The surface covered by this nanobody was a mostly helical patch of the flagellar rod protein FlaI from Vibrio sp. 10N.286.49.B3. It combined a stretch near the N-terminus with one from the middle of the chain, and mixed charged side chains with hydrophobic ones.

Target sequence: MDELNQLRDLDHQLMTKLHQSEINSEEISVLVDTREQRLNSILSKLAQDPSLKSCPQWHEAVVRTKTLLELMESETQRAGQALVKYRHGNKSVQQYKKFL

Starting nanobody: QVQLVESGGGLVQPGGSLRLSCAASGFTLSGRLVNWYRQVPGQGLEWVTSIFSPTIILYADSVKGRFTVSRDNPKSTVSLQMNSLKPEDTGVYYCMASNPWDSADRHWGQGTQVTVSS

In silico complex, binder last:
């Protein structure tokens, strides 16, 4: 489950960037795009091997995803419109909701 | 001395109910995801449900609508109400507290047996 560990490391980077006093929306956009790529790979593997849904890393990832979405929504009010586009258009978040 | 301890298991008829409890001591459940797994005889661990907050609660499809998880952070407990029990719900139920941001911060309970049989 190296990809789930890689996703967790990326999520740490997002959390750190979103807690900075000034948010760089271009940095957030790059991290979100990278997150989408990783999550798409993980979801493809889950479709092929459903036993991966029993792994704690998966449920931890679902919680982090919802936490980051809520934080990005809250920070959109501080950082302006750039974050709204990426938060609402993020396919990774929509695909997680499919598996909830 | 960090512990998670499950309780409330037992023998019940199909259609019956049980309430499991998971109690933490030596650490806080605040900020942690609390998970329930079950070990079915002859199979691996199956994820059942997870609770992080009142708005972040996840259920496996096989238990949705029948099981309800809740938490009481001041008492350091999580409860699993299991209704409309079926024979396939038989197994050893484990709780596990994890930190979503730190995979080394996971604590497993020792398990409690649930048997659904006529």

All structures and outcomes were computed rather than measured, so read every effect on binding as a prediction. Numbering runs sequentially along each chain, not by an antibody scheme. Each mutant was compared with the reference, meaning the best design up to that point, and all changes were in the binder.

## Mutant 1: R32L and F52N

R32 in CDR1 had no lasting contact with the target, while F52 in CDR2 rested against target V63. This mutant ranked better than the starting design and became the reference.

L32 made no steady contact either, and N52 still met target V63, now joined by binder I56. Binder L33 lost target H59, and binder W101 lost a backbone hydrogen bond with target H12. These contacts did not readily explain the gain.

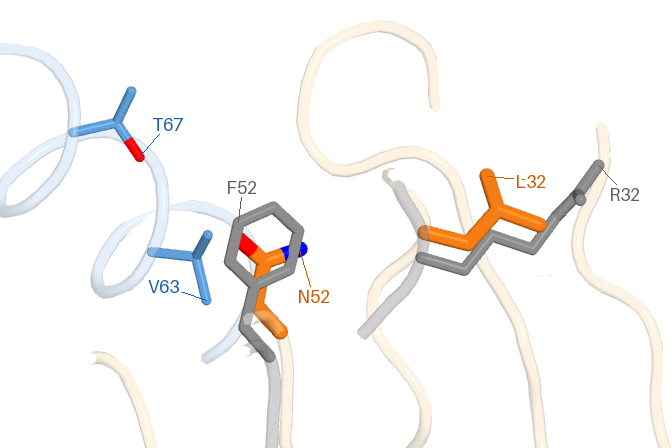
F52N and R32L with target V63 and T67, showing old side chains in gray, new ones in orange and target residues in blue. The close-ups each come from a single predicted structure, whose polar contacts are dashed; the text counts only contacts that most of the models share.

## Mutant 2: S98E and P100G

In CDR3, S98 hydrogen-bonded to target E60, and P100 lay against target E60 and V63 with a backbone hydrogen bond to R64. The pair was predicted to diminish binding sharply.

No reliable binding pose emerged. A glutamate beside target E60 may have been repelled, and glycine may have loosened the loop.

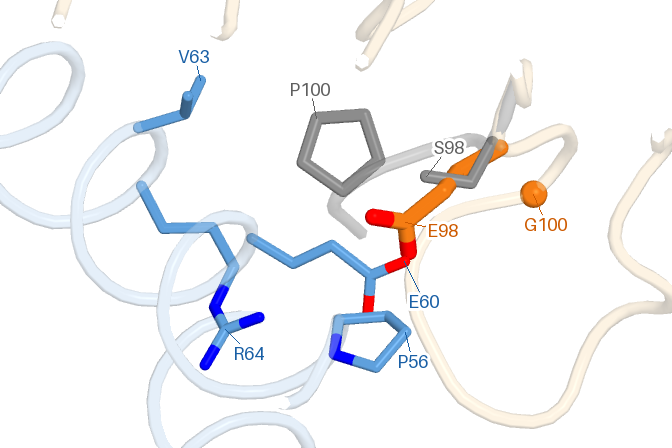
P100G and S98E laid onto the reference pose, with target P56, E60, V63 and R64.

## Mutant 3: N35R and S98G

N35 in CDR1 had no consistent target partner, whereas S98 supplied the hydrogen bond to target E60. The mutant ranked far worse.

It could not be placed on the target with confidence. Glycine removed the bonding hydroxyl and arginine may have been hard to accommodate, so either could have been responsible.

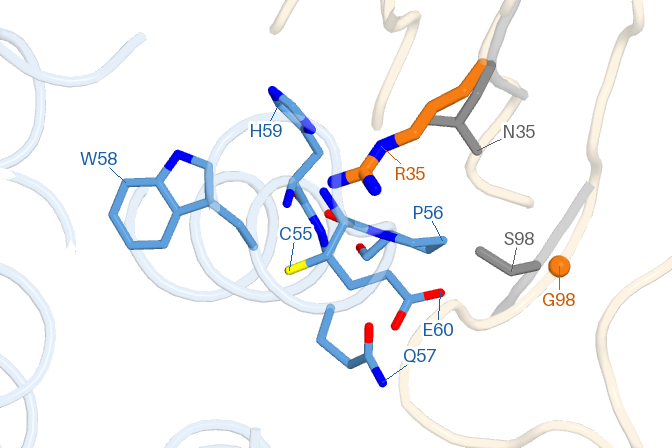
N35R and S98G superimposed on the reference pose, beside target residues C55 to E60.

## Mutant 4: N52Y and S103D

N52 touched target V63, and S103 in CDR3 hydrogen-bonded to target R8. The modelled interaction got stronger, and both changes were carried forward.

Y52 kept the contact with target V63, while D103 only grazed target R8. The ring may have covered more surface, or aspartate may have been attracted to the arginine at a distance, but the contacts showed no clear cause.

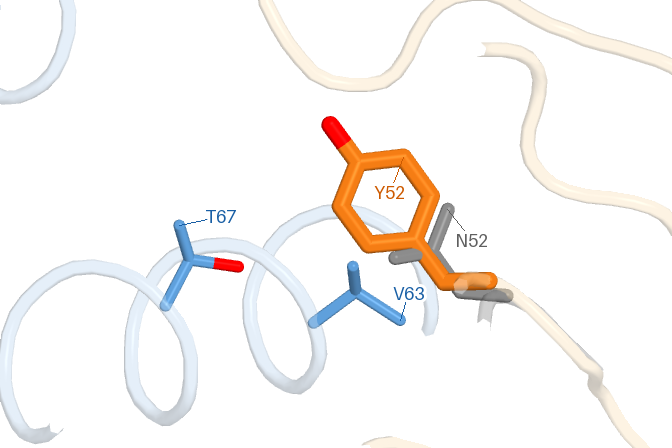
N52Y next to target V63 and T67.

## Mutant 5: S98Y and P100R

These changes replaced the serine bonded to target E60 and the proline that met target E60, V63 and R64. The result was expected to be a much weaker binder.

Without a trustworthy pose, there were no new contacts to read. Two bulky residues plausibly crowded this part of CDR3, and the arginine may also have been repelled by target R64.

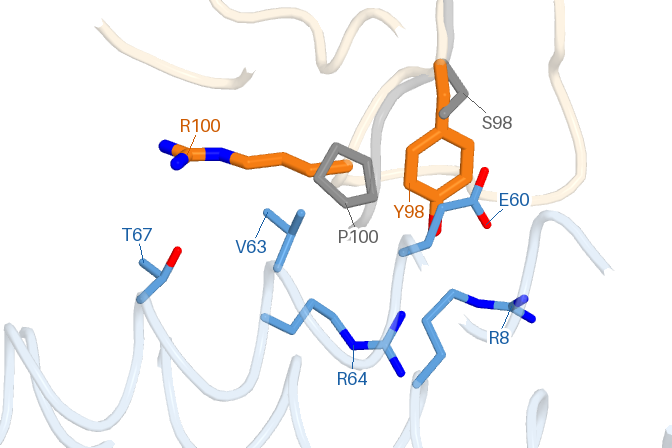
P100R and S98Y placed on the reference pose, with target R8, E60, V63, R64 and T67.

## Mutant 6: I56L and S98W

I56 in CDR2 lay along target V63, K66, T67 and E70, and S98 held target E60. Compared with the reference, this mutant ranked far worse.

Its position on the target was uncertain. Tryptophan in place of a small serine seemed the more disruptive change, although I56L was never tested alone.

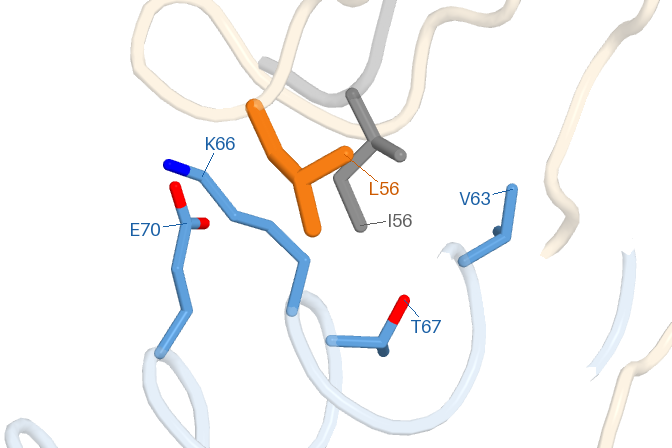
I56L among target V63, K66, T67 and E70.

## Mutant 7: L33M and S98Y

L33 in CDR1 leaned on target E60 and V63, sharing that glutamate with binder S98. The modelled interaction got much weaker.

M33 kept the leucine's partners, but Y98 pressed against target E60 without the hydrogen bond. Binder Y37, P100 and R106 also lost touch with target P56, E60 and Q57, respectively, suggesting that the large ring had displaced its neighbours.

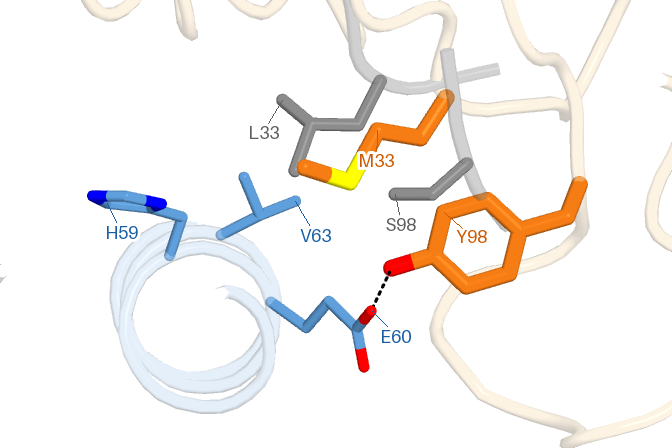
L33M and S98Y with target H59, E60 and V63.

## Mutant 8: L58E and W101L

L58 in CDR2 contacted target V62 and K66, while W101 in CDR3 spanned target D11, H12, M15, R64, T67 and L68. Together the changes were expected to reduce affinity.

E58 formed a salt bridge with target K66 and reached target L100. Binder L101 retained target H12, M15 and R64 but gave up D11, T67 and L68. The new charge pair probably could not make up for the lost tryptophan surface.

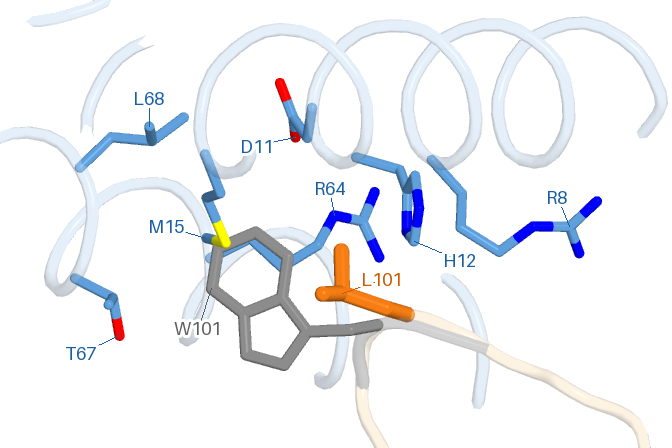
W101L with target D11, H12, M15, R64, T67 and L68.

## Mutant 9: P100Y and R106K

P100 engaged target E60, V63 and R64. R106 in CDR3 lay across target P56 and Q57 and formed a salt bridge with E60. A large drop in binding was predicted.

Y100 added packing against target R64 and a hydrogen bond to T67, while K106 kept the salt bridge but left target P56 and Q57. Losing arginine's broader contact or fitting in the ring may have outweighed the additions.

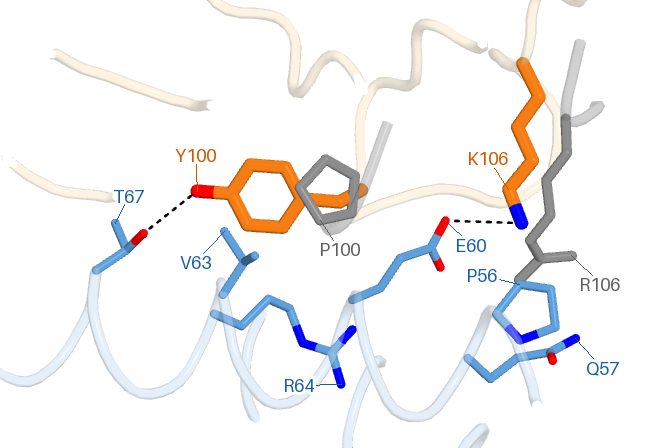
P100Y and R106K with target P56, Q57, E60, V63, R64 and T67.

## Mutant 10: P100L and D102E

P100 sat against target E60 and V63 with its backbone bonded to R64, and D102 in CDR3 merely brushed target R8. This combination was predicted to boost binding and became the new reference.

Binder L100 preserved the proline's contacts and also nestled against target R64, while E102 reached target H12. Framework Y37 gained packing and a hydrogen bond with target H59, and binder Y52 met target T67, though binder I56 left target V63. The loop seemingly fitted better, but neither change could be credited alone.

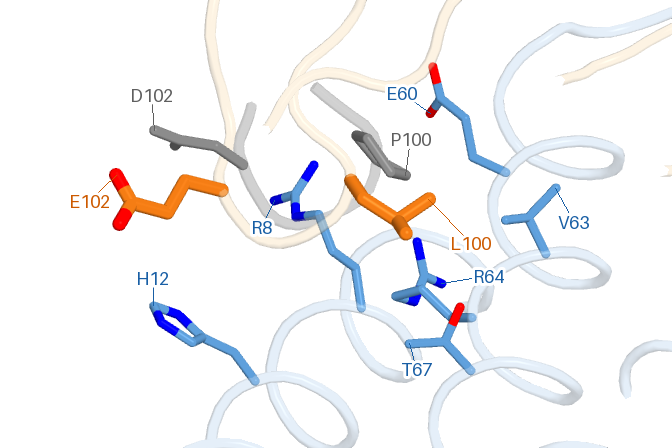
P100L and D102E with target R8, H12, E60, V63, R64 and T67.

## Mutant 11: I57L and L100F

I57 in CDR2 had only a marginal contact with target K66, and binder L100 covered target E60, V63 and R64. The mutant ranked far worse.

F100 kept the same partners and L57 gained a backbone hydrogen bond with target K66, but binder Y37 let go of target H59. The rigid ring may have shifted how the nanobody sat.

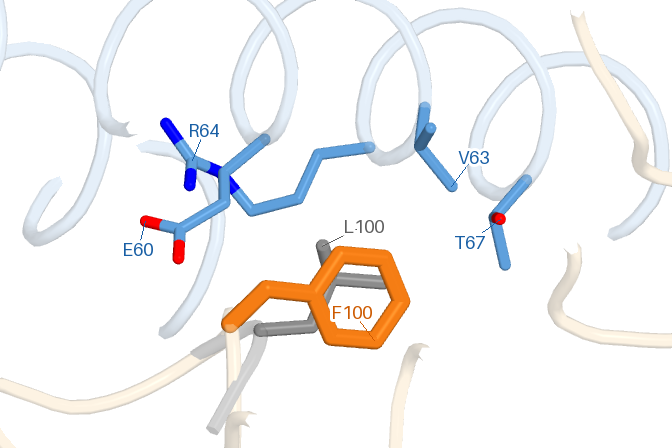
L100F against target E60, V63, R64 and T67.

## Mutant 12: L58S and W101Y

In this reference L58 touched target V63, and W101 still bridged the target stretches around H12 and R64. The changes were expected to reduce affinity greatly.

S58 only skimmed target K66, and Y101 fell short of target T67 and L68. Binder I56 and I57 picked up contacts, but binder Y37 lost target H59 and binder Y52 lost target T67. As with leucine, a smaller residue at 101 apparently left the site underfilled, though position 58 changed both times.

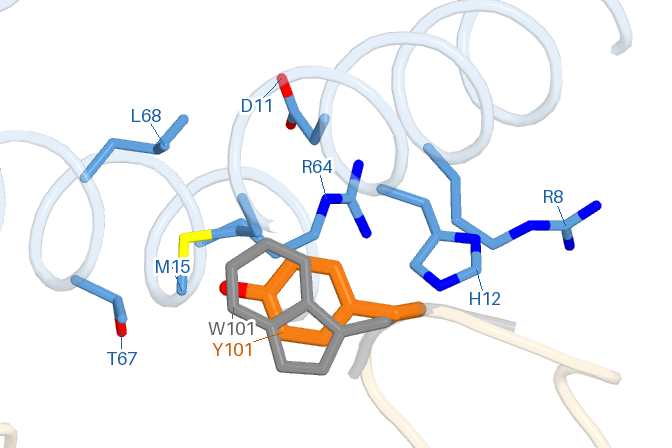
W101Y with target D11, H12, M15, R64, T67 and L68.

## Mutant 13: E102D and D103P

E102 rested on target H12, and D103 by now rested on target R8. The modelled interaction became far weaker.

The shorter D102 had no stable partner, while P103 stayed against target R8. Binder Y37 and R106 lost their packing with target H59 and P56, respectively. Reduced reach, a backbone constrained by proline, or both could have accounted for this.

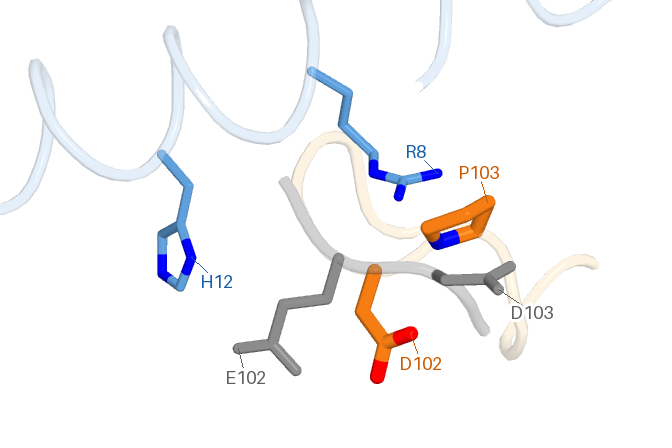
D103P and E102D near target R8 and H12.

## Mutant 14: S98E and L100V

S98 hydrogen-bonded to target E60, and binder L100 lay over target E60, V63 and R64. This mutant was expected to be a weaker binder.

E98 put a negative charge against target E60, and V100 no longer reached target V63, which binder I56 picked up. Binder L33 and Y37 lost target E60 and H59, respectively. Charge repulsion and valine's shorter reach were both likely costs.

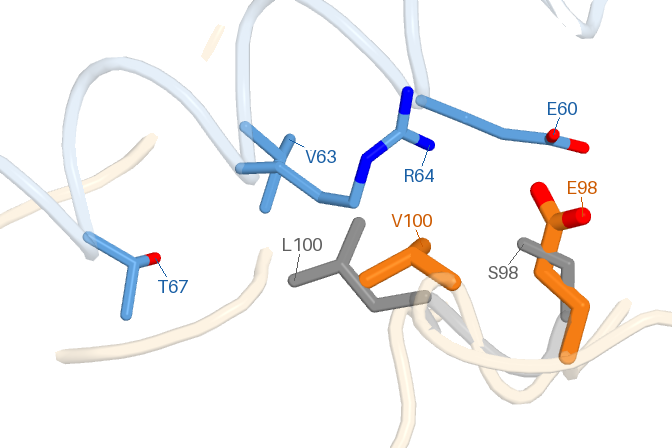
L100V and S98E with target E60, V63, R64 and T67.

## Mutant 15: L100N and R106I

Binder L100 contacted target E60, V63 and R64, while R106 paired with target E60 and covered P56 and Q57. Replacing them was predicted to diminish binding severely.

N100 hydrogen-bonded to the backbone of target E60 but lost V63, and I106 found no steady partner. Binder Y37 and M96 also parted from target H59 and P56. The missing salt bridge and hydrophobic contacts probably mattered more than the new bond.

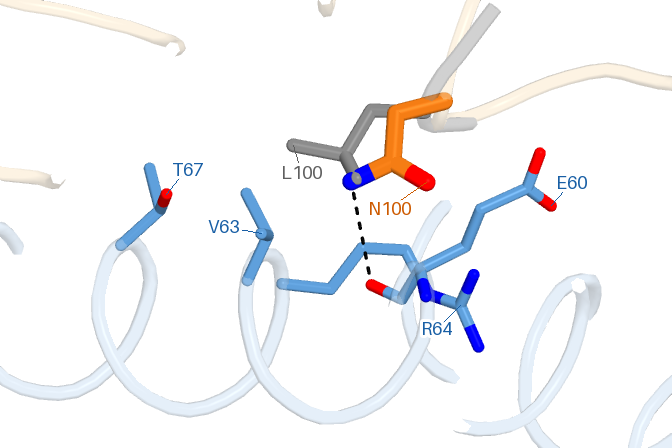
L100N beside target E60, V63, R64 and T67.

## Mutant 16: S50R and Y52W

In CDR2, S50 made glancing contact with target V63, and Y52 sat on target T67. The mutant ranked far worse than the reference.

No convincing complex was obtained. Enlarging two nearby side chains may have overfilled the space against the helix.

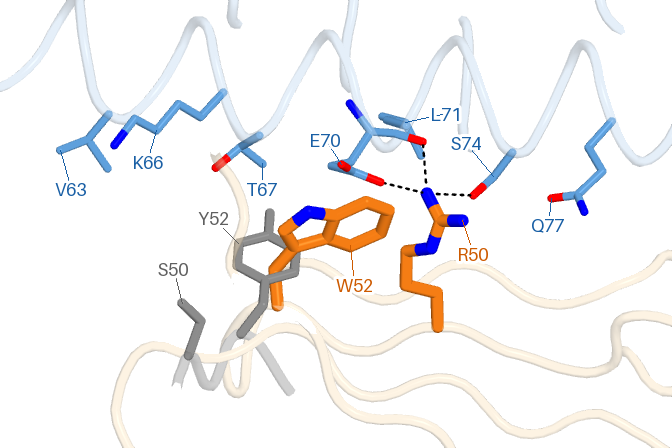
Y52W and S50R with target V63, K66, T67, E70 and L71.

## Mutant 17: L58H and R106K

L58 met target V63, and R106 engaged target P56, Q57 and E60. A much weaker binder was predicted.

H58 instead touched target V62, K66 and L100, and K106 again kept only the salt bridge. Binder Y37 lost target H59, and binder M96 lost target P56. Together with mutant 9, this suggested that positive charge alone was not enough at 106.

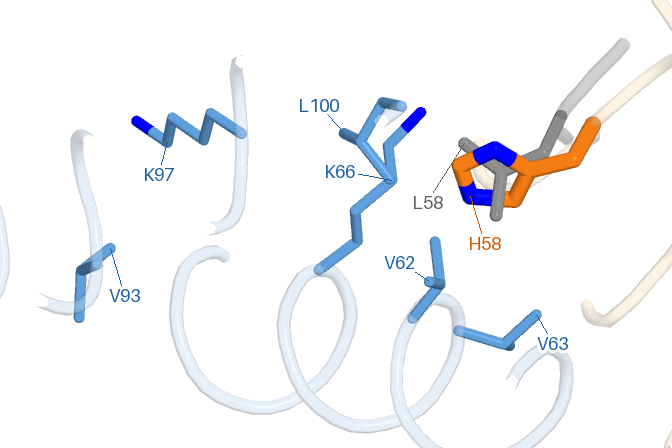
L58H with target V62, V63, K66, K97 and L100.

## The final design

Mutant 10 was the best overall and ranked far better than the start. It carried R32L, F52Y, P100L, D102E and S103D, and its interface was predicted with confidence.

Final sequence: QVQLVESGGGLVQPGGSLRLSCAASGFTLSGLLVNWYRQVPGQGLEWVTSIYSPTIILYADSVKGRFTVSRDNPKSTVSLQMNSLKPEDTGVYYCMASNLWEDADRHWGQGTQVTVSS

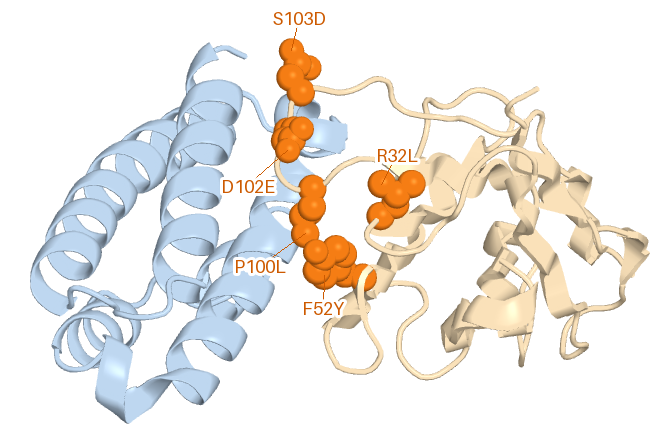
The whole final complex, with the target in pale blue, the binder in pale orange and side chains that differ from the start as orange spheres.

## What this target wants

Because changes came in pairs, the preferences at single positions remain inferences. The predictions favored an interface carried by CDR3, with a small serine at 98 hydrogen-bonding to target E60 and an arginine at 106 pairing with that glutamate while covering target P56 and Q57. They also favored a medium-sized aliphatic leucine at 100 over target V63 and R64, a broad tryptophan at 101 spanning both helical stretches, and acidic E102 and D103 beside target H12 and R8.

Around that core, binder L33, I56, L58 and M96 supplied hydrophobic packing, and binder Y52 rested on target T67. Framework Y37 and W47 met target H59, and the Y37 contact was repeatedly lost in lower-ranked mutants.

The predictions argued against bulk or negative charge at binder position 98, aromatic rings at 100, smaller residues at 101, replacing the arginine at 106, and enlarging 50 and 52 together. A new hydrogen bond or salt bridge generally did not improve predicted binding when the core packing was given up along the way.